The target was the bacterial enzyme Bifunctional AAC, possibly a single domain of it.

Target sequence: MDIIKTHHITLFGKTDKYDIVLKPLNDGHLPLLYKWCADPEVLYWTEGGEDTNLSYDKETVHAIYGGVSQNAYCFLIEANGVPIGEGWLQKMNLPEILAMYPKTFDVRRIDMSIGEKDYWNHGIGSQFVHMLVEFAFINEHVDVLHCICGDYNKRSQRVFEKNGFTLTQMDEPTQPQEEQLEYHYVLTAPEYFEQK

Starting binder sequence: EEEEEFRRRFPGFNNEAVKYVLYLFEEFEEAVRRGDLESAKRFYKRVVKVVRRVLRHIFFSDDELDFIYRLLEEIEERLEALEEAERARRR

Computed backbone of the complex, before any changes:
Amino acid sequence: MDIIKTHHITLFGKTDKYDIVLKPLNDGHLPLLYKWCADPEVLYWTEGGEDTNLSYDKETVHAIYGGVSQNAYCFLIEANGVPIGEGWLQKMNLPEILAMYPKTFDVRRIDMSIGEKDYWNHGIGSQFVHMLVEFAFINEHVDVLHCICGDYNKRSQRVFEKNGFTLTQMDEPTQPQEEQLEYHYVLTAPEYFEQK
Amino acid sequence: EEEEEFRRRFPGFNNEAVKYVLYLFEEFEEAVRRGDLESAKRFYKRVVKVVRRVLRHIFFSDDELDFIYRLLEEIEERLEALEEAERARRR
């Protein structure tokens, strides 16, 4: 049985320096996920830096990606043919967010991690979000992209702002052990098509 | 135990993340049963971090979420009880 539920979508884009390809993530990429999820510097941007020595073992990687891929397009990110990260276009799973929208709405979220540090700060994250925003609204007919990142994560905040998202909410954590504020960035289909 | 109860209540759910979370809960319970406060605290932090990521990214029904939140609350209560017992023994 495959751990990661794969798909058949490949997306093509570019930055000034790189040809960007988003390929279906699959079990052949698990060694890359092990590498990236074991690195505390990479985990800092996704987990909020609560435990700077924390890394995820292989079983945790299997648990997370095996679960997320059931309701998401999970992509490997390549820059000039080099695998450098991964990211997701995921069905909204959080009940408190789903409650903000009519039940008939297709609400999705975007998450990403650039695991190869030499590729940070080259516009790749912004390009990734741009490509998934287009795919979500044009190909998948999504009604709302509702994304979440921590207040510490200035990179993601800037990426969403550059891609037309609006900061709509700043929450205190709802879970007993959470320590960071959650920022909500929203882009609706009408907003997307107006700005084209 | 908790894994058997979860599978019994949600027989169609095939999620490696939940299986791993339940395994981590059992490791925490073992540390508490031994009275090893420092190990219990370390496992608590790891369990919470992994469960938080699982809950933030994976689709669960309301009933499944209620079950997972109950387990998180139970862990927190048991850690508090262990800390209370340590304080009581010193005073």
């Amino acid at each position: 049985m495959d751990i990661i539920k794969t798909h058949h979508i490949t997306l093509f884009g570019k930055t000034d320096k790189y040809d960007i390809v988003l390929k279906p993530l699959n079990d052949g990429h698990l060694p890359l996920l092990y590498k990236w999820c074991a690195d505390p510097e990479v985990l800092y941007w996704t987990e909020g830096g609560e435990d700077t020595n924390l890394s995820y073992d292989k079983e945790t990687v299997h648990a997370i990606y095996g679960g997320v891929s059931q309701n998401a397009y999970c992509f490997l990110i390549e820059a000039n043919g080099v695998p450098i990260g991964e990211g997701w276009l995921q069905k909204m799973n959080l009940p408190e967010i789903l409650a903000m929208y009519p039940k008939t709405f297709d609400v999705r979220r975007i998450d990403m991690s650039i695991g190869e540090k030499d590729y940070w700060n080259h516009g790749i994250g912004s390009q990734f979000v741009h490509m998934l925003v287009e795919f979500a609204f044009i190909n998948e007919h999504v009604d709302v992209l509702h994304c979440i990142c921590g207040d510490y994560n200035k990179r993601s905040q800037r990426v969403f702002e550059k891609n037309g998202f609006t900061l709509t909410q700043m929450d205190e954590p709802t879970q007993p052990q959470e320590e960071q504020l959650e920022y909500h960035y929203v882009l609706t289909a009408p907003e997307y098509f107006e700005q084209k | 135990e908790e894994e058997e109860e979860f599978r019994r209540r949600f027989p169609g759910f095939n999620n490696e993340a939940v299986k791993y979370v339940l395994y981590l809960f059992e490791e925490f319970e073992e540390a508490v049963r031994r009275g090893d406060l420092e190990s219990a605290k370390r496992f608590y932090k790891r369990v919470v971090k992994v469960v938080r990521r699982v809950l933030r990214h994976i689709f669960f029904s309301d009933d499944e979420l209620d079950f997972i939140y109950r387990l998180l609350e139970e862990i927190e209560e048991r850690l508090e009880a262990l800390e209370e017992a340590e304080r009581a023994r010193r005073r």

All structures here were computed models of target and binder together, and all binding outcomes were predictions from them, not measurements.

## Design 1

The variant combining lysine 45 to alanine, arginine 46 to methionine and histidine 57 to glycine, modelled with the target, was seemingly a weaker binder. It could not be placed reliably, and the starting design remained the baseline.

All three positions lay in the binder's third helix. Lys45 had made no lasting contact, while Arg46 had formed a salt bridge with target Asp57. His57 had rested against target Trp88 and hydrogen-bonded to Gln90 and Arg109. Removing its ring was a plausible cause, though not tested alone.

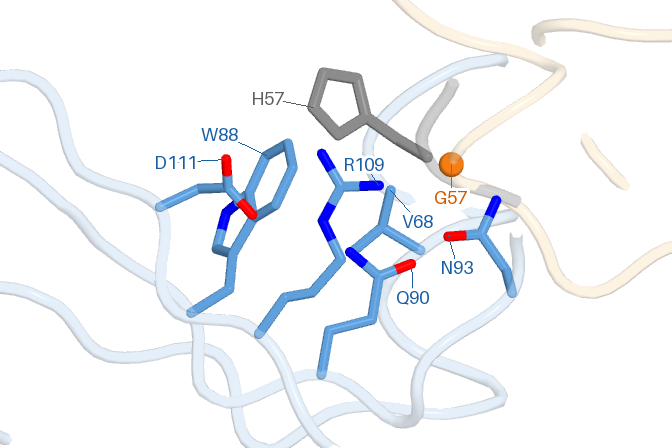
Histidine 57 to glycine, overlaid on the earlier pose near target Trp88, Gln90 and Arg109, with the old side chain gray, the new orange and target residues blue. These views use one predicted model apiece and draw its polar contacts as dashes; the description keeps to bonds found in a majority of the models.

## Design 2

When tyrosine 20 to valine and isoleucine 58 to leucine were introduced into the baseline, predicted binding improved greatly. This became the baseline.

In the binder's second helix, Tyr20 had covered target Glu59, Thr60 and Ala63, hydrogen-bonding to Thr60; valine kept only Glu59. In the loop after the third helix, Leu58 preserved isoleucine's packing on target Gly67 and Val68 and its backbone hydrogen bond to Asn93. Binder Glu16 gained contact with target Ala63, and binder Phe59 with target Asn71. The binder may have settled more comfortably against the target helix, but neither edit could be credited alone.

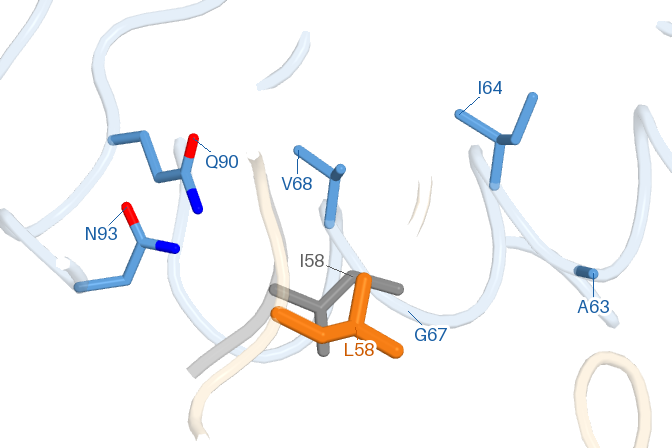
Isoleucine 58 to leucine, near target Gly67, Val68 and Asn93.

## Design 3

Changing arginine 46 to glycine reduced predicted affinity, and the edit was dropped. In this baseline Arg46 only grazed target Asp57, so little contact was lost. Glycine's flexibility may instead have destabilized the binder's third helix.

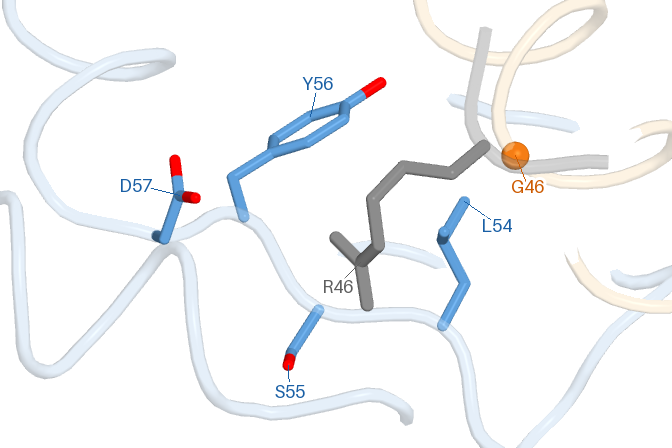
Arginine 46 to glycine, beside target Leu54, Tyr56 and Asp57.

## Design 4

The phenylalanine 60 to tryptophan variant was seemingly no different as a binder in the model, so the baseline stayed. Phe60, in the binder's loop, had merely brushed target Pro95, and the larger ring found no stable partner. Elsewhere, binder Phe13 gained packing on target Ile3, Gly66 and Gly67, while binder Arg52 lost its hold on target Gln177. These shifts may have offset each other.

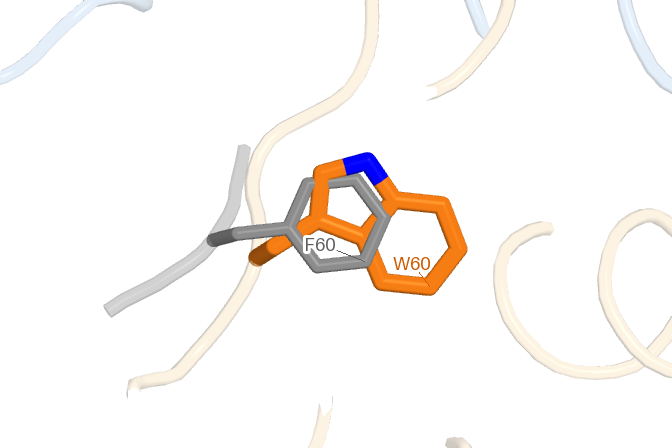
Phenylalanine 60 to tryptophan, with no target residue near enough to draw.

## Design 5

With leucine 58 to valine introduced, predicted binding weakened, and leucine was retained. Valine kept target Gly67 and the backbone bond to Asn93 but no longer reached Val68, suggesting it was too short for this hydrophobic patch. Despite some new contacts elsewhere, binder Lys49 also lost target Leu54, and binder Arg52 lost target Gln177.

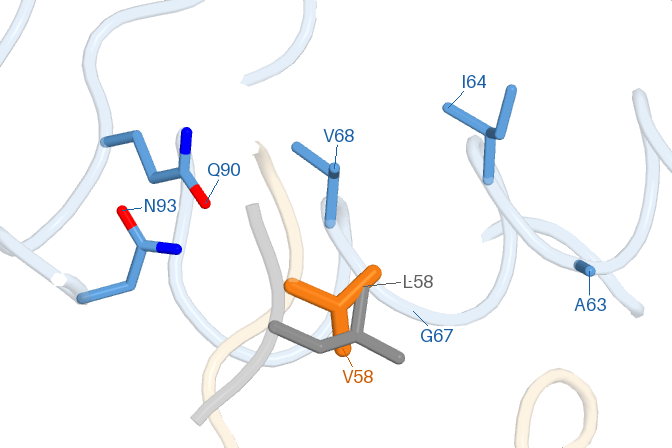
Leucine 58 to valine, near target Gly67, Val68 and Asn93.

## Design 6

The arginine 52 to tyrosine substitution sharply reduced predicted affinity and was discarded. From the third helix, Arg52 had lain along target loop residues Gln177 and Glu178, hydrogen-bonding to the Gln177 backbone. The variant had no dependable pose. A rigid, neutral ring probably suited this polar, acidic loop less well than a flexible, positive side chain.

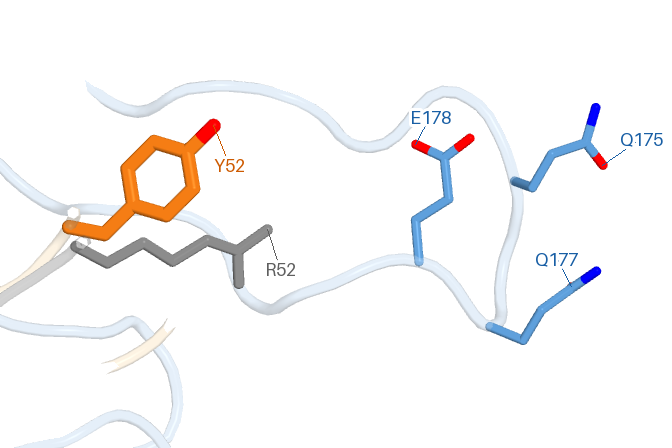
Arginine 52 to tyrosine, by target Gln175, Gln177 and Glu178.

## Design 7

The variant carrying glutamate 16 to aspartate, valine 20 to glutamate and leucine 65 to isoleucine was modelled as a far weaker binder and was not kept. Binder Glu16 had contacted target His62 and Ala63, Val20 had met target Glu59, and Leu65, in the fourth helix, had touched target Pro95. With no trustworthy pose, the cause stayed uncertain, though a glutamate at 20 could have been repelled by target Glu59.

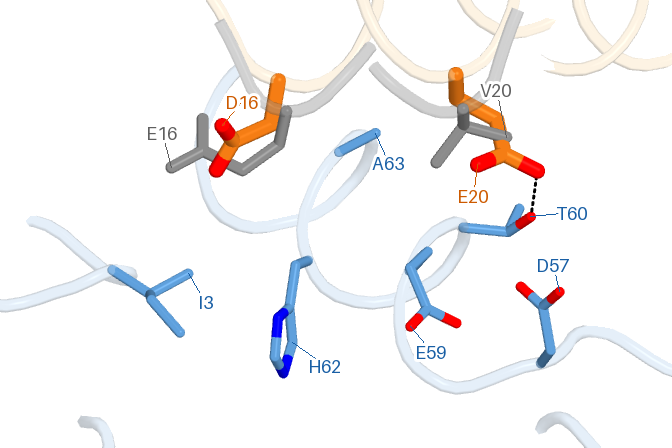
Glutamate 16 to aspartate and valine 20 to glutamate, near target Glu59, Thr60, His62 and Ala63.

## Design 8

When lysine 45 to arginine was introduced, predicted binding was essentially unchanged, as was the baseline. Lysine had skimmed target Asp51, and arginine skimmed Asp51 and Leu54, consistent with a peripheral position. Binder Arg52 lost its hydrogen bond to target Gln177 and binder Arg53 gained packing on target Tyr56, with no evident net effect.

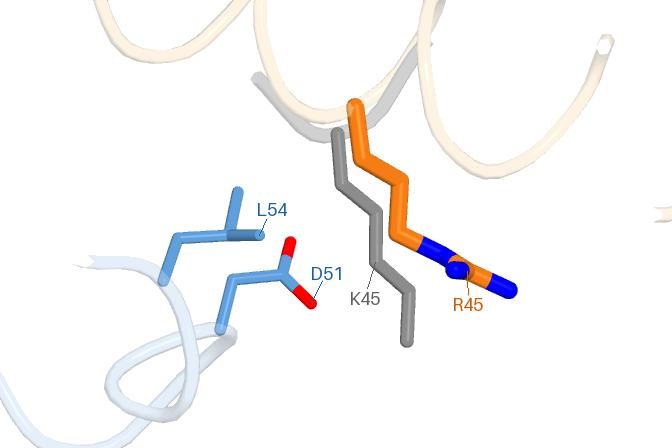
Lysine 45 to arginine, near target Asp51 and Leu54.

## Design 9

Together, valine 20 to alanine, tyrosine 44 to alanine and arginine 46 to lysine lowered predicted affinity, and none was carried forward. Ala20 made only glancing contact with target Glu59 and Ala63, and binder Glu16 lost Ala63. Ala44 gave up tyrosine's faint contact with target Gln177. Lys46 formed a salt bridge with target Asp57, which apparently could not make up for the thinner packing.

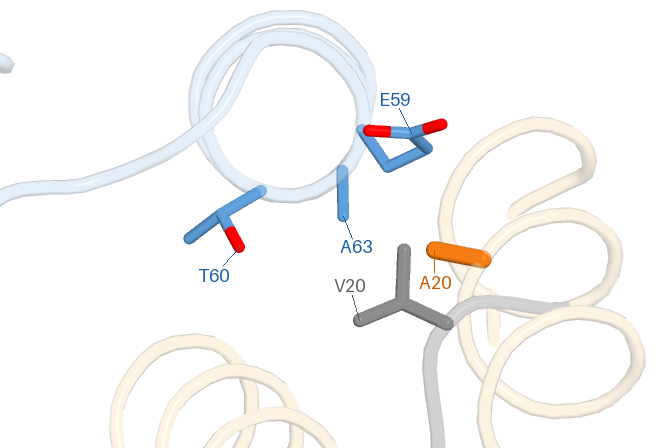
Valine 20 to alanine, facing target Glu59, Thr60 and Ala63.

## Design 10

The variant with arginine 52 to methionine and phenylalanine 59 to asparagine appeared a weaker binder when modelled, and was set aside. Met52 packed on target Gln175 and Glu178 but lacked arginine's charge and its bond to Gln177. The ring of binder Phe59 had spread across target Asn71, Lys91, Met92 and Asn93, whereas asparagine only hydrogen-bonded to Asn71. Either loss could have been responsible.

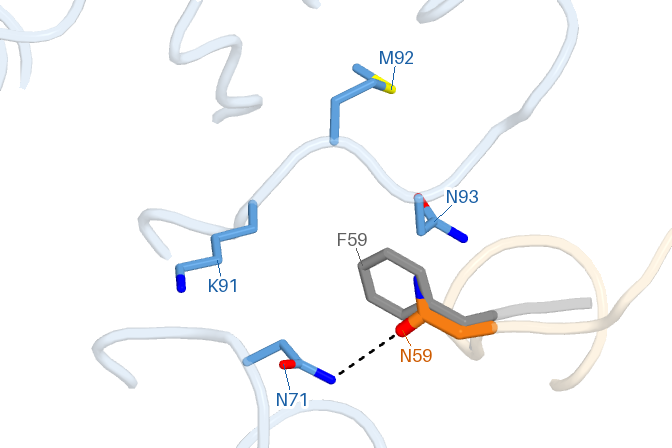
Phenylalanine 59 to asparagine, beside target Asn71, Lys91, Met92 and Asn93.

## Design 11

With arginine 53 to lysine introduced, predicted binding improved, giving a new baseline. Lysine, in the third helix, kept the salt bridge to target Glu47 and the packing on Ile64, while giving up a hydrogen bond to the Thr46 backbone. Both it and binder Lys49 now lay against target Tyr56. The slimmer side chain may have fitted better while preserving the charge. Arg53 had reached Tyr56 in some earlier variants without benefit, so that contact alone was an incomplete explanation.

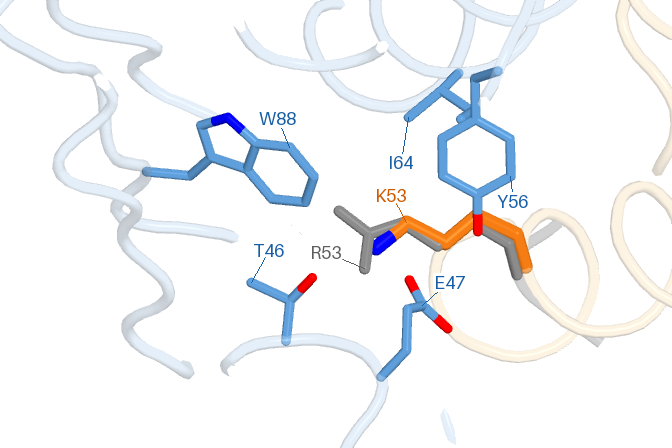
Arginine 53 to lysine, among target Thr46, Glu47, Tyr56 and Ile64.

## Design 12

Combining arginine 56 to glutamine, leucine 58 to methionine and phenylalanine 60 to tyrosine greatly reduced predicted affinity, so the baseline stood. Binder Gln56 kept its backbone bonds to target Asn93 and Arg109. It removed a positive charge close to Arg109, but also the salt bridge with target Glu182. Met58 missed target Val68, Tyr60 found no lasting contact, and binder Lys53 left target Tyr56. The losses at Glu182 and Val68 were likely contributors, though they could not be separated.

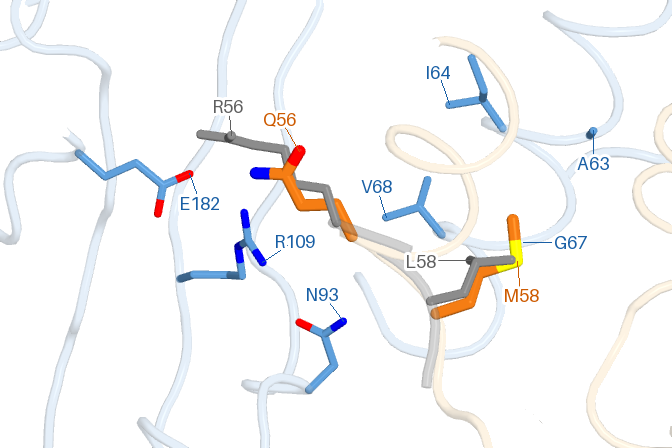
Arginine 56 to glutamine and leucine 58 to methionine, near target Val68, Asn93, Arg109 and Glu182.

## Design 13

The variant with tyrosine 23 to arginine, arginine 46 to leucine and glutamate 76 to aspartate was seemingly a stronger binder in the model, and became the baseline.

Tyr23, in the second helix, had had no steady partner; arginine formed salt bridges with target Asp57 and Glu59. Leu46 exchanged a marginal contact with Asp57 for packing on target Leu54. Binder position 76 stayed clear of the target, while binder Phe13 gained target Gly66. Matching charge to the acidic patch and a nonpolar side chain to Leu54 plausibly helped, although neither edit was isolated.

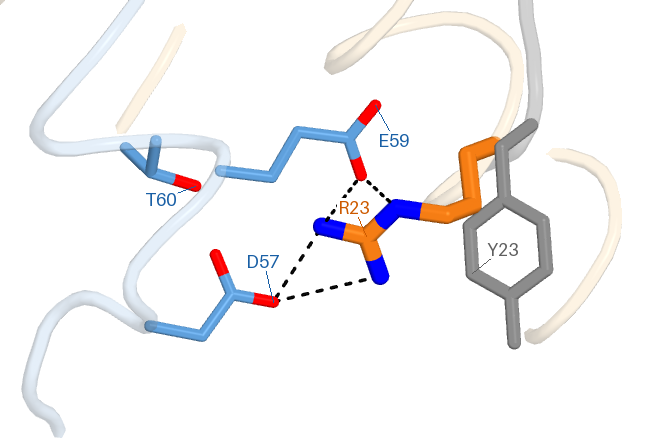
Tyrosine 23 to arginine, near target Asp57, Glu59 and Thr60.

## Design 14

When phenylalanine 13 to methionine, alanine 17 to glycine and leucine 58 to tryptophan were introduced, predicted binding weakened greatly, and all were dropped. Binder Phe13 had covered target Ile3, Ala63, Gly66, Gly67 and Gln70, where the glycines left room for a flat ring; methionine held none of these. Gly17, like alanine, only grazed target Ala63, but may have loosened the second helix. Trp58 met target Ala63 and Gly67 but lost Val68, perhaps being too bulky to sit as leucine had.

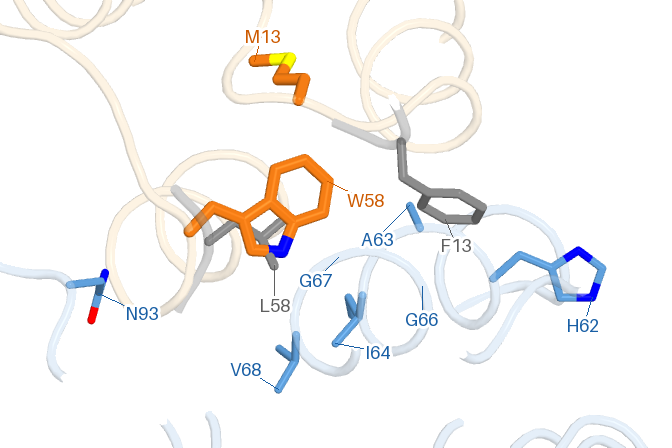
Leucine 58 to tryptophan and phenylalanine 13 to methionine, around target Ala63, Gly66, Gly67 and Val68.

## Design 15

The edits phenylalanine 13 to tyrosine, lysine 53 to glutamine and phenylalanine 59 to tyrosine sharply lowered predicted affinity and were not kept. Tyr13 lost target Ile3 and Ala63. Gln53 replaced the salt bridge to target Glu47 with a hydrogen bond and lost Ile64. Binder Tyr59 kept target Asn93 and reached Pro95, but left Asn71, Lys91 and Met92. The added hydroxyls may have displaced both rings, though the lost charge could have mattered as much.

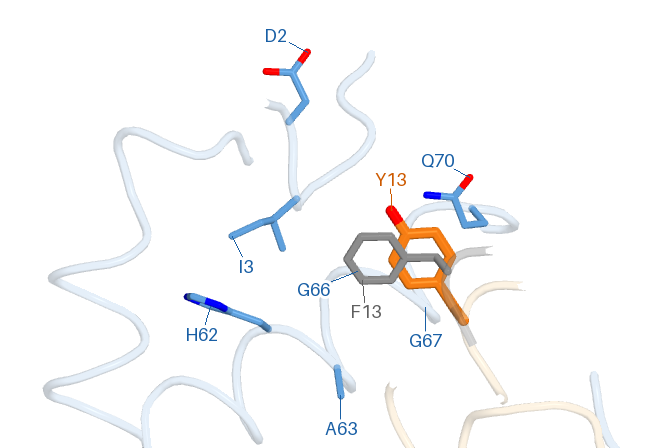
Phenylalanine 13 to tyrosine, near target Ile3, Ala63, Gly66, Gly67 and Gln70.

## The best design and what the predictions favored

Design 13 was the best overall, with a confidently modelled interface and far stronger predicted binding than the start. It carried Val20, Arg23, Leu46, Lys53, Leu58 and Asp76.

Final binder sequence: EEEEEFRRRFPGFNNEAVKVVLRLFEEFEEAVRRGDLESAKRFYKLVVKVVRKVLRHLFFSDDELDFIYRLLEEIDERLEALEEAERARRR

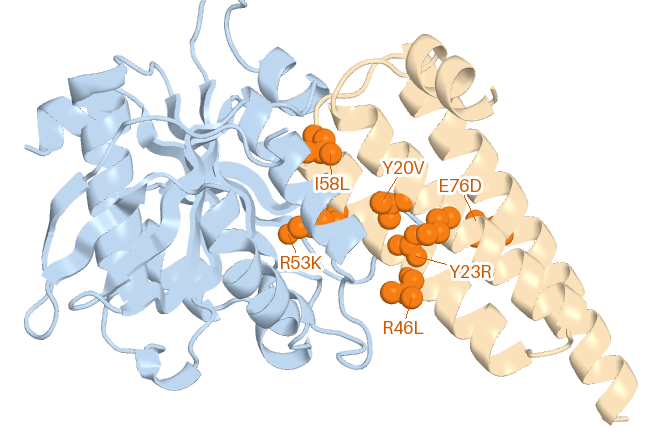
The final complex, with the target pale blue, the binder pale orange and side chains differing from the start as orange spheres.

The predictions favored closely fitted nonpolar side chains along the target helix: binder Phe13 over Gly66 and Gly67, Val20 against Glu59 and Thr60, and Leu58 reaching Val68. Binder Phe59 over target Asn71 and Met92, His57 against Trp88, and Leu46 on Leu54 extended that packing. They also favored positive charge facing the target's acidic residues: binder Arg23 at Asp57 and Glu59, Arg52 beside Glu178, Lys53 at Glu47 and Arg56 at Glu182. Single edits directly supported Arg52, Lys53 and Leu58; the other preferences were inferred from combined edits.

Binder positions 45 and 60 tolerated conservative changes. The predictions argued against glycine in the binder's helices, a side chain at 58 that missed target Val68, an acidic residue at 20, replacing the phenylalanines at 13 and 59, and neutralizing positions 52, 53 or 56.